# Mutating a nanobody against an Anolis C-type lectin

The target is a C-type lectin from Anolis: MARKRVFHLSLCTFLITSLFFRGFEAGVCPENWIQNQNSCFGVILQKLSWPEAEIDCQTYGKHGHLASFQTKSEWDLVAKYVVANFKDVEDIWVGLEDSRRTRQWTWVDRTPLTFFPWNIGEPNNKGGKEYCAHTTIGEGYKKLNDANCEIFKSYLCKSRLL

The starting nanobody, numbered sequentially along its chain, is: QVQLVESGGGLVQAGASLRLSCAASGSIDPSYIGGFGWYRQAPGKQRELVAAISLSGLYTNYADSVKGRFTISRDRAKNMVYLQMNSLKPEDTAVYYCNFKQFDGYDPEESWGQGTQVTVSS

Predicted structure:
Amino acid sequence: MARKRVFHLSLCTFLITSLFFRGFEAGVCPENWIQNQNSCFGVILQKLSWPEAEIDCQTYGKHGHLASFQTKSEWDLVAKYVVANFKDVEDIWVGLEDSRRTRQWTWVDRTPLTFFPWNIGEPNNKGGKEYCAHTTIGEGYKKLNDANCEIFKSYLCKSRLL
Amino acid sequence: QVQLVESGGGLVQAGASLRLSCAASGSIDPSYIGGFGWYRQAPGKQRELVAAISLSGLYTNYADSVKGRFTISRDRAKNMVYLQMNSLKPEDTAVYYCNFKQFDGYDPEESWGQGTQVTVSS
């Protein structure tokens, strides 16, 4: 189903950009995003709750979502990108969630959960309402923690090349 | 679907206060993750987040440009969201929109109000 956000592009003024998802051109990732194979990853510094971040990520490119990860090499590449380029960011939402409270974490983009580098003792559901996952600078962005989905954090989007 | 209606906009002098209200109606499931926000859009600019409050009311967030001047609050019993705007500046002039977001475990849902104009003259 097409997202309503694409529907808001003006046909009167910028027809050249009417096929453009936010910030994308065919075959290239947006400025300051990093490419891994056919995927683009980008940090958004604006602090949003997890569902707000997911909605925003869906505006970027084709199949935009909060980021999922399938392999350690993909995870490590993105962690290095974050460390190198965003030194004042602490916590970053990723696309792993258990909002239906089933104790079965899933990626929001519906990709298989084959890689999940939880921090030691995580997920701990501290406070009884921690159903969303983030990474943090204190771990070099290489470990996941759970947190309350309502907390406002910077976030990591993943999209595919057009 | 949640429907949102804003009120309380108007023309004021710099330094004045305004309180925006957003009446929410429809089904809000407290078991879903979500929250309310106020966004604003000045002419020729992109819509930007001004303030957000979580569905529980426990967490708030503010744009740097409004911290210390604006306060978001929610009355759960009346299904109202408020934005108290103090020490208004001409750069606060914009259409202000109430927003609701929630995630049911499958797809995010989003609702917007119609907007209310705030104009701050010097």
């Amino acid at each position: 189903m097409a997202r309503k956000r694409v529907f808001h592009l003006s046909l009167c003024t910028f027809l050249i950009t009417s096929l453009f998802f936010r910030g994308f051109e065919a075959g290239v990732c947006p400025e300051n995003w990093i490419q891994n194979q056919n995927s683009c990853f980008g940090v958004i510094l604006q602090k949003l709750s997890w569902p707000e971040a997911e909605i925003d990520c869906q505006t970027y490119g084709k199949h935009g979502h909060l980021a999922s990860f399938q392999t350690k090499s993909e995870w490590d590449l993105v962690a290095k990108y974050v460390v190198a380029n965003f030194k004042d960011v602490e916590d970053i939402w990723v696309g792993l969630e258990d909002s239906r409270r089933t104790r079965q974490w899933t990626w929001v983009d519906r990709t298989p959960l084959t890689f999940f580098p939880w921090n030691i003792g995580e997920p701990n559901n501290k406070g009884g309402k921690e159903y969303c996952a983030h990474t943090t600078i204190g771990e070099g962005y290489k470990k996941l923690n759970d947190a309350n989905c309502e907390i406002f954090k910077s976030y990591l989007c993943k999209s595919r090349l057009l | 679907q949640v429907q949102l209606v804003e009120s309380g906009g108007g023309l004021v002098q710099a330094g004045a206060s305004l309180r925006l209200s957003c009446a929410a109606s429809g089904s809000i499931d407290p078991s879903y993750i979500g929250g309310f926000g106020w966004y604003r859009q000045a002419p020729g600019k992109q819509r930007e987040l001004v303030a957000a409050i979580s569905l529980s009311g426990l967490y708030t967030n503010y744009a740097d440009s409004v911290k210390g001047r604006f306060t978001i609050s929610r009355d759960r019993a009346k299904n109202m969201v408020y934005l108290q705007m103090n020490s208004l500046k001409p750069e606060d002039t914009a259409v202000y929109y109430c927003n609701f977001k929630q995630f049911d475990g499958y797809d995010p849902e989003e609702s917007w109000g119609q907007g209310t104009q705030v104009t701050v003259s010097s």

Nothing here is measured: every structure and every effect on binding is a prediction.

## S31->L and L55->R

What happens when the binder takes S31->L in CDR1 and L55->R in CDR2? Computed binding goes down sharply, and the starting design remains the reference. In that design, S31 makes a backbone hydrogen bond to target R101, and L55 makes one to target E150. The variant has no reliable placement on the lectin. An arginine near a glutamate looks attractive, but these bonds use the backbone, and larger side chains may disturb its position. Either mutation could be responsible.

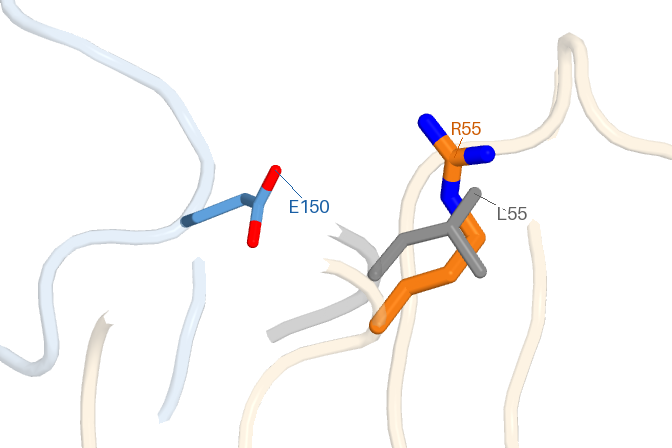
L55->R is shown near target E150, with the old side chain in gray, the new one in orange and target residues in blue. Here and below, any dashes link polar atoms that lie close in one sampled model; some don't hold up in repeat predictions, and the text doesn't count them.

## P108->Q

How does the binder respond to P108->Q in CDR3? This mutation is predicted to impair binding severely and is not kept. Binder P108 rests against I55 on a target helix, whereas with glutamine the complex cannot be modelled with confidence. Proline offers a nonpolar ring and restricts the backbone, and the starting design may depend on either property.

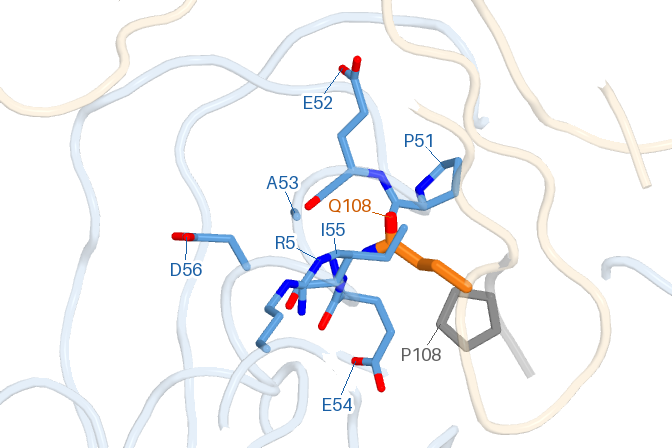
P108->Q is overlaid on the reference pose, near target P51, E52, E54, I55 and D56.

## Y59->F and D107->S

What do Y59->F in CDR2 and D107->S in CDR3 do together? Computed binding stays about level, so the reference is unchanged. Binder Y59 lies against target N148, E150, I151 and F152, and phenylalanine covers the same patch. Binder position 107 has no lasting target contact as either aspartate or serine. The preserved packing suggests that the ring at 59 matters more than its hydroxyl.

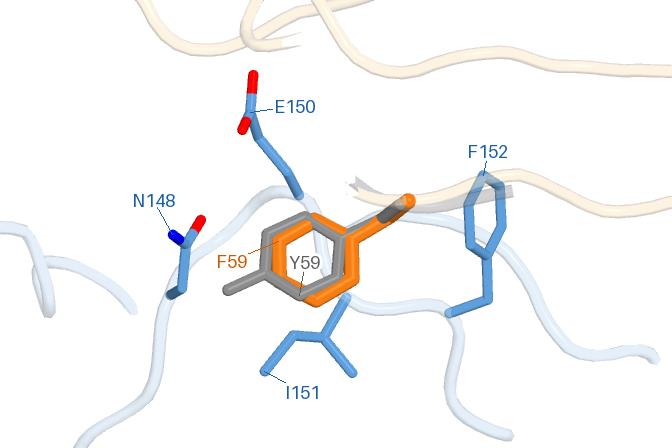
Y59->F is shown with target N148, E150, I151 and F152.

## G35->H

What follows from G35->H in the binder's CDR1? The modelled interface improves greatly, and this variant becomes the reference. Glycine, which has no side chain, makes no stable contact with the target, while histidine places a ring against target F152.

The binder also shifts its pose. Its I33 gains packing on target E150, its F103 gains packing on target P51, and its K101 forms a salt bridge with target E52 while leaving target I55. The hydrogen bonds from binder S54 and the L55 backbone to target E150 are lost. Histidine probably fills unused space beside F152, though the benefit may come as much from the rearrangement as from that contact.

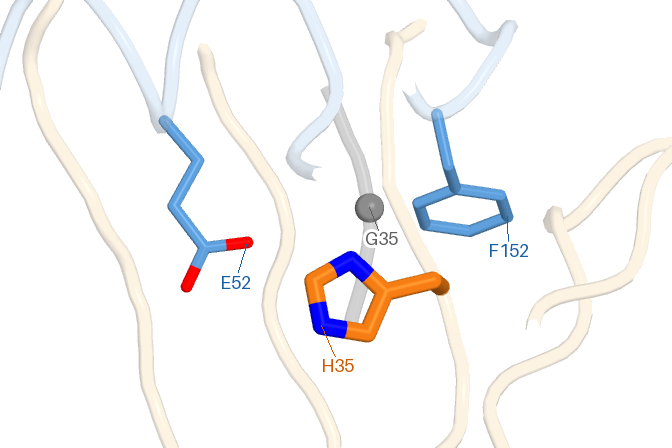
G35->H is shown with target E52 and F152.

## S56->L and N61->D

How does the binder fare with S56->L and N61->D, both in CDR2? The modelled interface deteriorates badly, and the G35->H design stays the reference. There, binder S56 hydrogen-bonds to target E150 through its side chain and backbone. Binder N61 hydrogen-bonds to the backbone of target K47 and lies against target F152.

No dependable pose emerges for the variant. Leucine lacks serine's hydroxyl, and aspartate replaces an amide that can donate hydrogen bonds with a charged group that normally only accepts them. Either loss could matter.

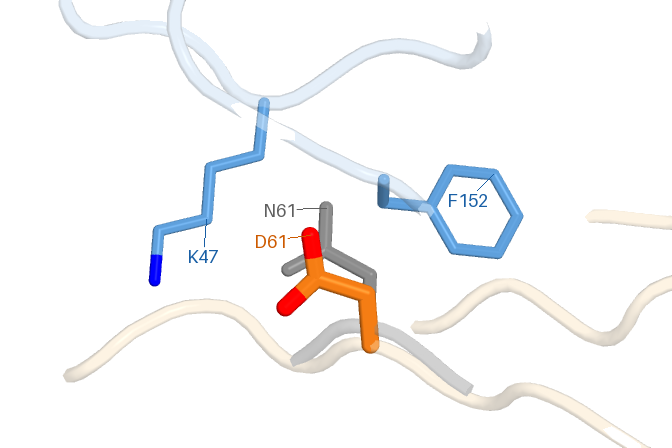
N61->D is overlaid on the reference pose, beside target K47 and F152.

## S56->G

What is the effect of S56->G alone in CDR2? Computed binding goes down steeply, and the mutation is dropped. Binder S56 holds target E150 by side-chain and backbone hydrogen bonds, but glycine keeps no stable target contact. A new hydrogen bond from binder H35 to target E52 does not make up the difference. Since the backbone bond disappears too, serine probably helps position the loop as well as supplying a hydroxyl to the carboxylate.

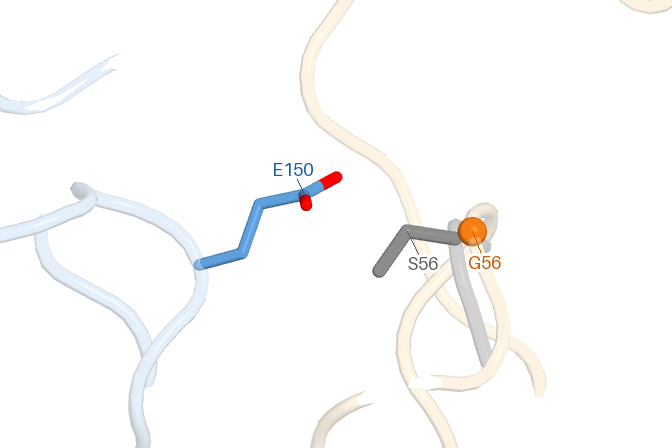
S56->G is shown with target E150.

## S54->T and S56->D

Where does pairing S54->T with S56->D in CDR2 lead? The pair is predicted to impair binding heavily and is set aside. In the reference, binder S54 sits against target E150 and binder S56 hydrogen-bonds to it, while the variant's placement is uncertain. Aspartate would bring a negative charge up to that glutamate, and threonine's extra methyl group may crowd it. Repulsion is a plausible explanation, but the mutations are not tested separately.

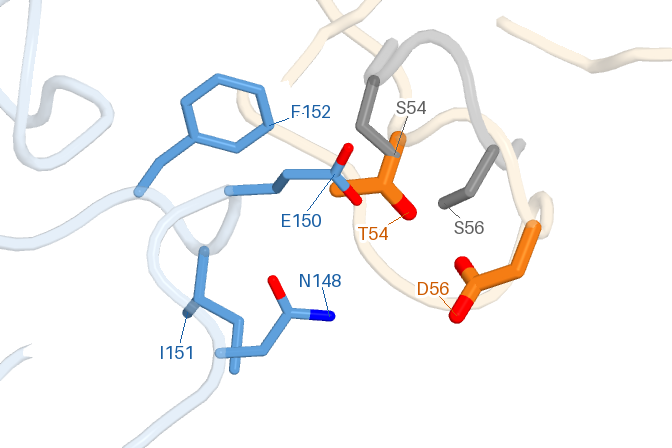
S54->T and S56->D are shown with target N148, E150, I151 and F152.

## I33->Q and F103->M

What comes of combining I33->Q in CDR1 with F103->M in CDR3? Computed binding goes down by a wide margin, leaving the reference in place. Binder I33 normally nestles against target P51, C149 and E150, and binder F103 against P51, E52 and I55 of the target helix. The variant yields no trustworthy complex. Glutamine makes a greasy side chain polar, and methionine swaps a flat ring for a flexible chain, so either may loosen the packing around target P51.

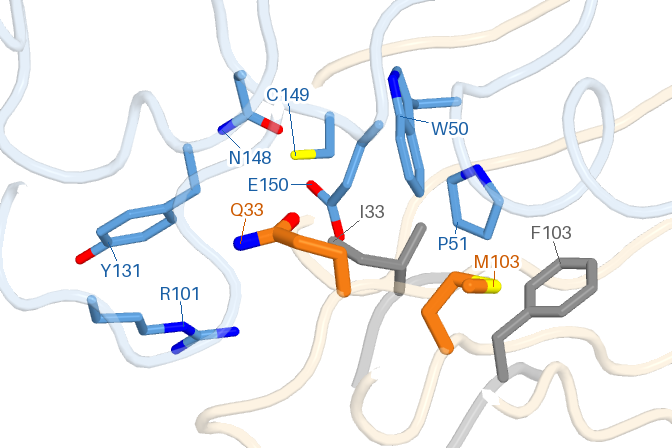
I33->Q and F103->M are shown with target W50, P51, R101, C149 and E150.

## T60->L and F103->R

How does the interface respond to T60->L in CDR2 and F103->R in CDR3? The modelled interface deteriorates severely, and neither mutation is carried forward. In the reference, binder T60 only grazes target F152, whereas binder F103 covers target P51, E52 and I55. The variant's pose is unresolved. Arginine could in principle pair with E52, but its charge may suit the nonpolar P51 and I55 poorly. A contribution from leucine cannot be excluded.

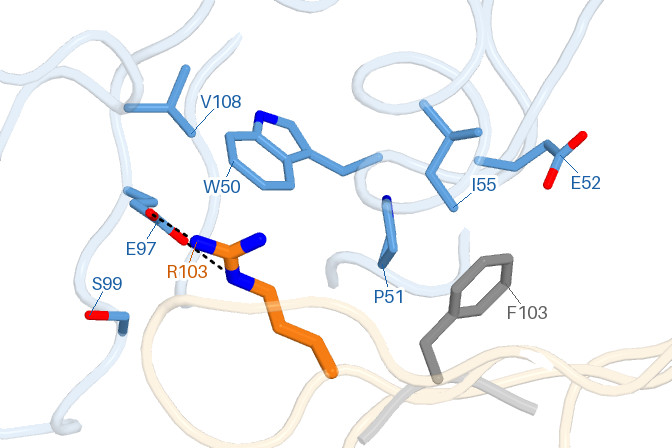
F103->R is shown with target W50, P51, E52, I55 and E97.

## Y59->K

What does Y59->K in CDR2 do on its own? It is predicted to impair binding greatly, so tyrosine stays. Binder Y59 spreads its ring over target N148, E150, I151 and F152, and with lysine no convincing pose is found. Together with the earlier phenylalanine variant, this suggests that the patch needs a broad aromatic surface, which a thin, charged chain cannot replace even with E150 nearby.

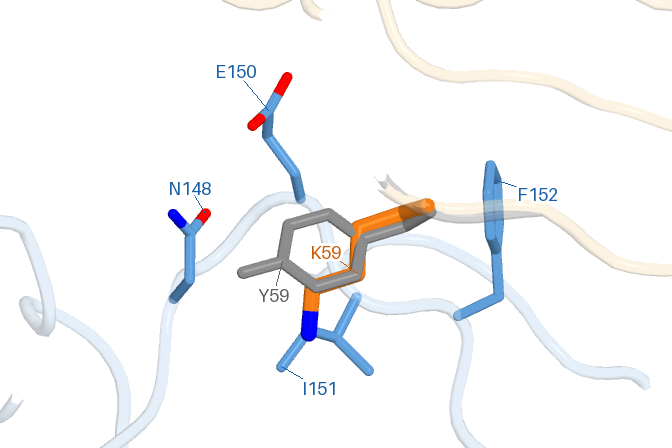
Y59->K is overlaid on the reference pose, beside target N148, E150, I151 and F152.

## P30->D and D107->T

What changes with P30->D in CDR1 and D107->T in CDR3? Computed binding goes up, and this variant, which retains G35->H, becomes the reference. Neither binder position has a persistent target contact before or after, so the contacts do not explain the gain. An effect on loop shape or charge distribution is possible, but neither mutation can be credited individually.

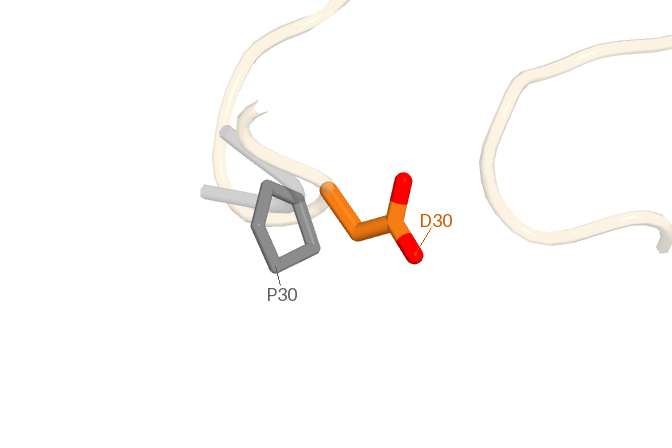
P30->D is shown, with no target residue close enough to be drawn.

## L58->D

How does L58->D in CDR2 affect the binder? The modelled interface deteriorates, and the reference keeps its leucine. Neither leucine nor aspartate at binder position 58 stays in contact with the target, so no lost contact accounts for the result. The position lies between binder S56 and Y59, and a negative charge might unsettle this stretch as it faces target E150.

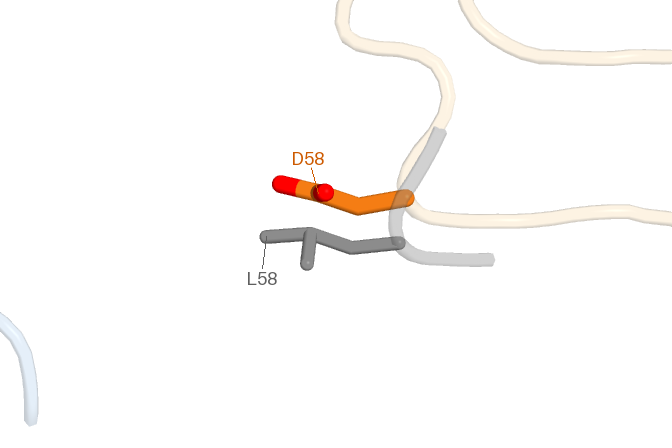
L58->D is shown, with no target residue near enough to appear.

## Y59->N and Y106->E

What results from Y59->N in CDR2 together with Y106->E in CDR3? Computed binding goes down markedly, and both tyrosines are retained. Asparagine at binder position 59 still touches target I151 and F152 and forms a hydrogen bond to E150, but it gives up tyrosine's packing on N148 and E150. Binder S56 also loses its backbone hydrogen bond to E150.

In the reference, binder Y106 lies against target W50, E97 and V108 and hydrogen-bonds to E97. Glutamate keeps none of these contacts, perhaps because it lacks the ring and is repelled by E97. Both mutations remove packing, and their shares of the loss cannot be separated.

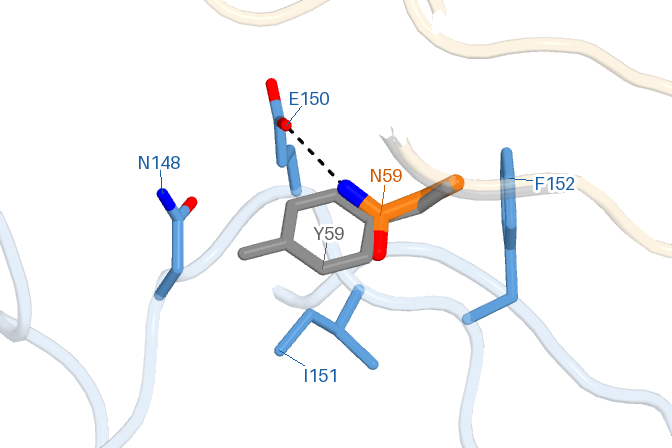
Y59->N is shown with target N148, E150, I151 and F152.

## L58->D and P108->Q

What happens when L58->D in CDR2 is joined by P108->Q in CDR3? Computed binding is essentially unchanged, and the reference stands. Binder position 58 again has no lasting target contact. Binder P108 rests on target I55, while glutamine only brushes target E52 and I55.

Because L58->D alone lowers computed binding on this same reference, P108->Q appears to offset it, although such faint contacts do not show how. The contrast with P108->Q in the starting design suggests that its effect depends on the rest of the binder, perhaps on the pose that follows G35->H.

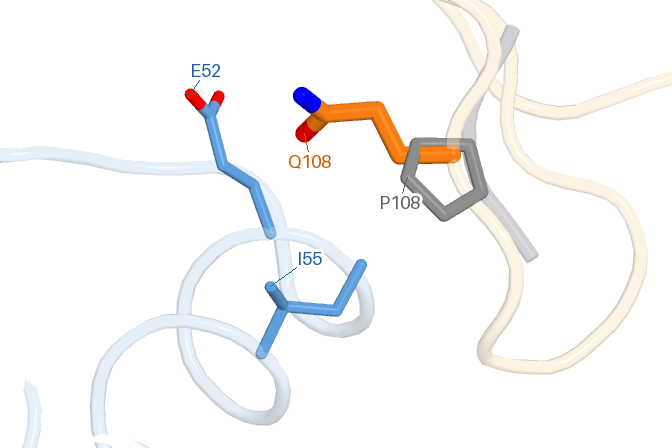
P108->Q is shown with target E52 and I55.

## D104->E and P108->Q

How does the binder do with D104->E and P108->Q, both in CDR3? The pair is predicted to improve binding and joins G35->H, P30->D and D107->T in a new reference. Binder position 104 keeps its negative charge and has no stable target contact with either side chain. At binder position 108, proline's packing on target I55 again gives way to a glancing contact with E52 and I55. These contacts offer no clear reason for the gain. The previous variant hints that glutamine contributes, but neither mutation is tested alone on this background.

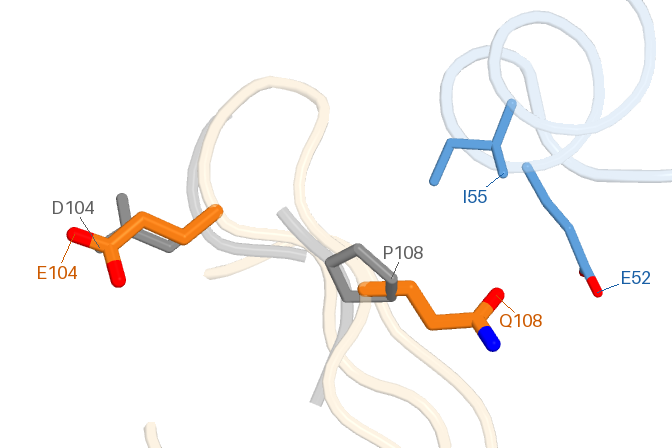
D104->E and P108->Q are shown with target E52 and I55.

## S54->R and F103->W

What is the outcome of S54->R in CDR2 with F103->W in CDR3? The modelled interface deteriorates drastically, and both mutations are discarded. In the reference, binder S54 fits against target E150, and binder F103 against target P51, E52 and I55. The variant cannot be placed reliably. Arginine complements E150 in charge and tryptophan remains aromatic, but both are larger than the residues they replace, so crowding at either site is plausible.

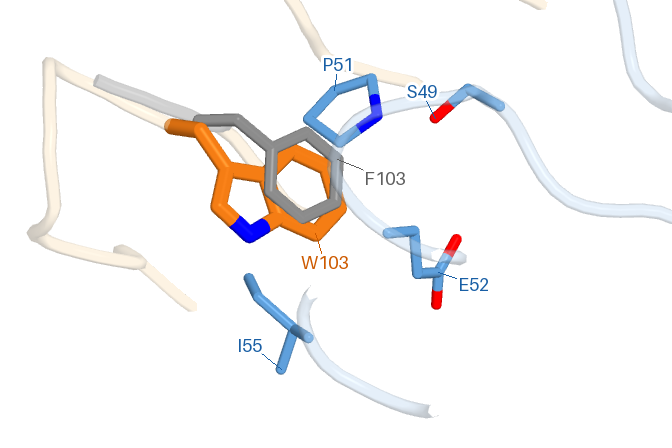
F103->W is overlaid on the reference pose, near target S49, P51, E52 and I55.

## What this lectin asks of a binder

The best design overall carries P30->D, G35->H, D104->E, D107->T and P108->Q. Its computed binding is far above that of the starting nanobody, and its interface is modelled with confidence.

Its sequence is: QVQLVESGGGLVQAGASLRLSCAASGSIDDSYIGHFGWYRQAPGKQRELVAAISLSGLYTNYADSVKGRFTISRDRAKNMVYLQMNSLKPEDTAVYYCNFKQFEGYTQEESWGQGTQVTVSS

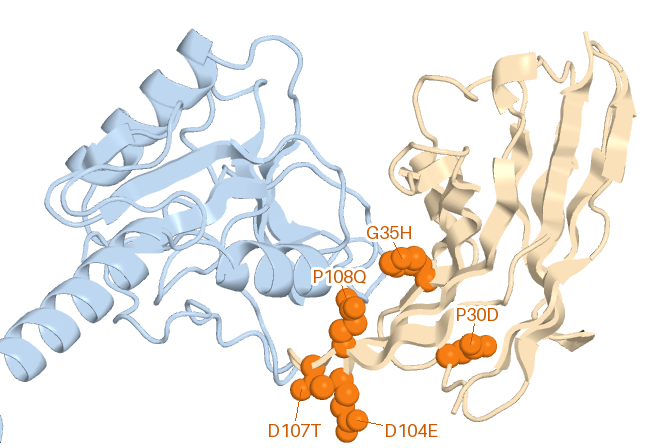
The whole final complex is shown with the target in pale blue, the binder in pale orange and the side chains that differ from the start as orange spheres.

Along the target loop from N148 to F152, the predictions favor rings and small polar side chains. Binder H35, the source of the largest predicted gain, meets target F152 alongside binder A52 and N61, and the N61 amide also hydrogen-bonds to the target K47 backbone. Binder position 59 is best aromatic, either tyrosine or apparently phenylalanine. Target E150 is served by binder S56 as a hydrogen-bonding partner, with the small S54 alongside.

Around the target helix, the predictions favor nonpolar packing with well-placed polar partners. Binder I33 and F103 share target P51, and F103 extends to E52 and I55. Binder K101 supplies a positive charge for target E52, while binder Y106 offers a ring to target W50 and V108 and a hydrogen bond to E97. The evidence for these positions comes from contacts and paired mutations, so it is less direct.

The predictions argue against removing the serine at binder position 56, losing the ring at 59, or placing aspartate at 58. More tentatively, they disfavor enlarging S54, replacing I33, N61 or F103, and bringing acidic side chains up to target E97 or E150. Adding a positive charge merely because a target glutamate is nearby brings no predicted gain in these variants. Binder positions with little or no contact, such as 30, 104, 107 and 108, are worth exploring, provided each mutation is judged in the design that will carry it.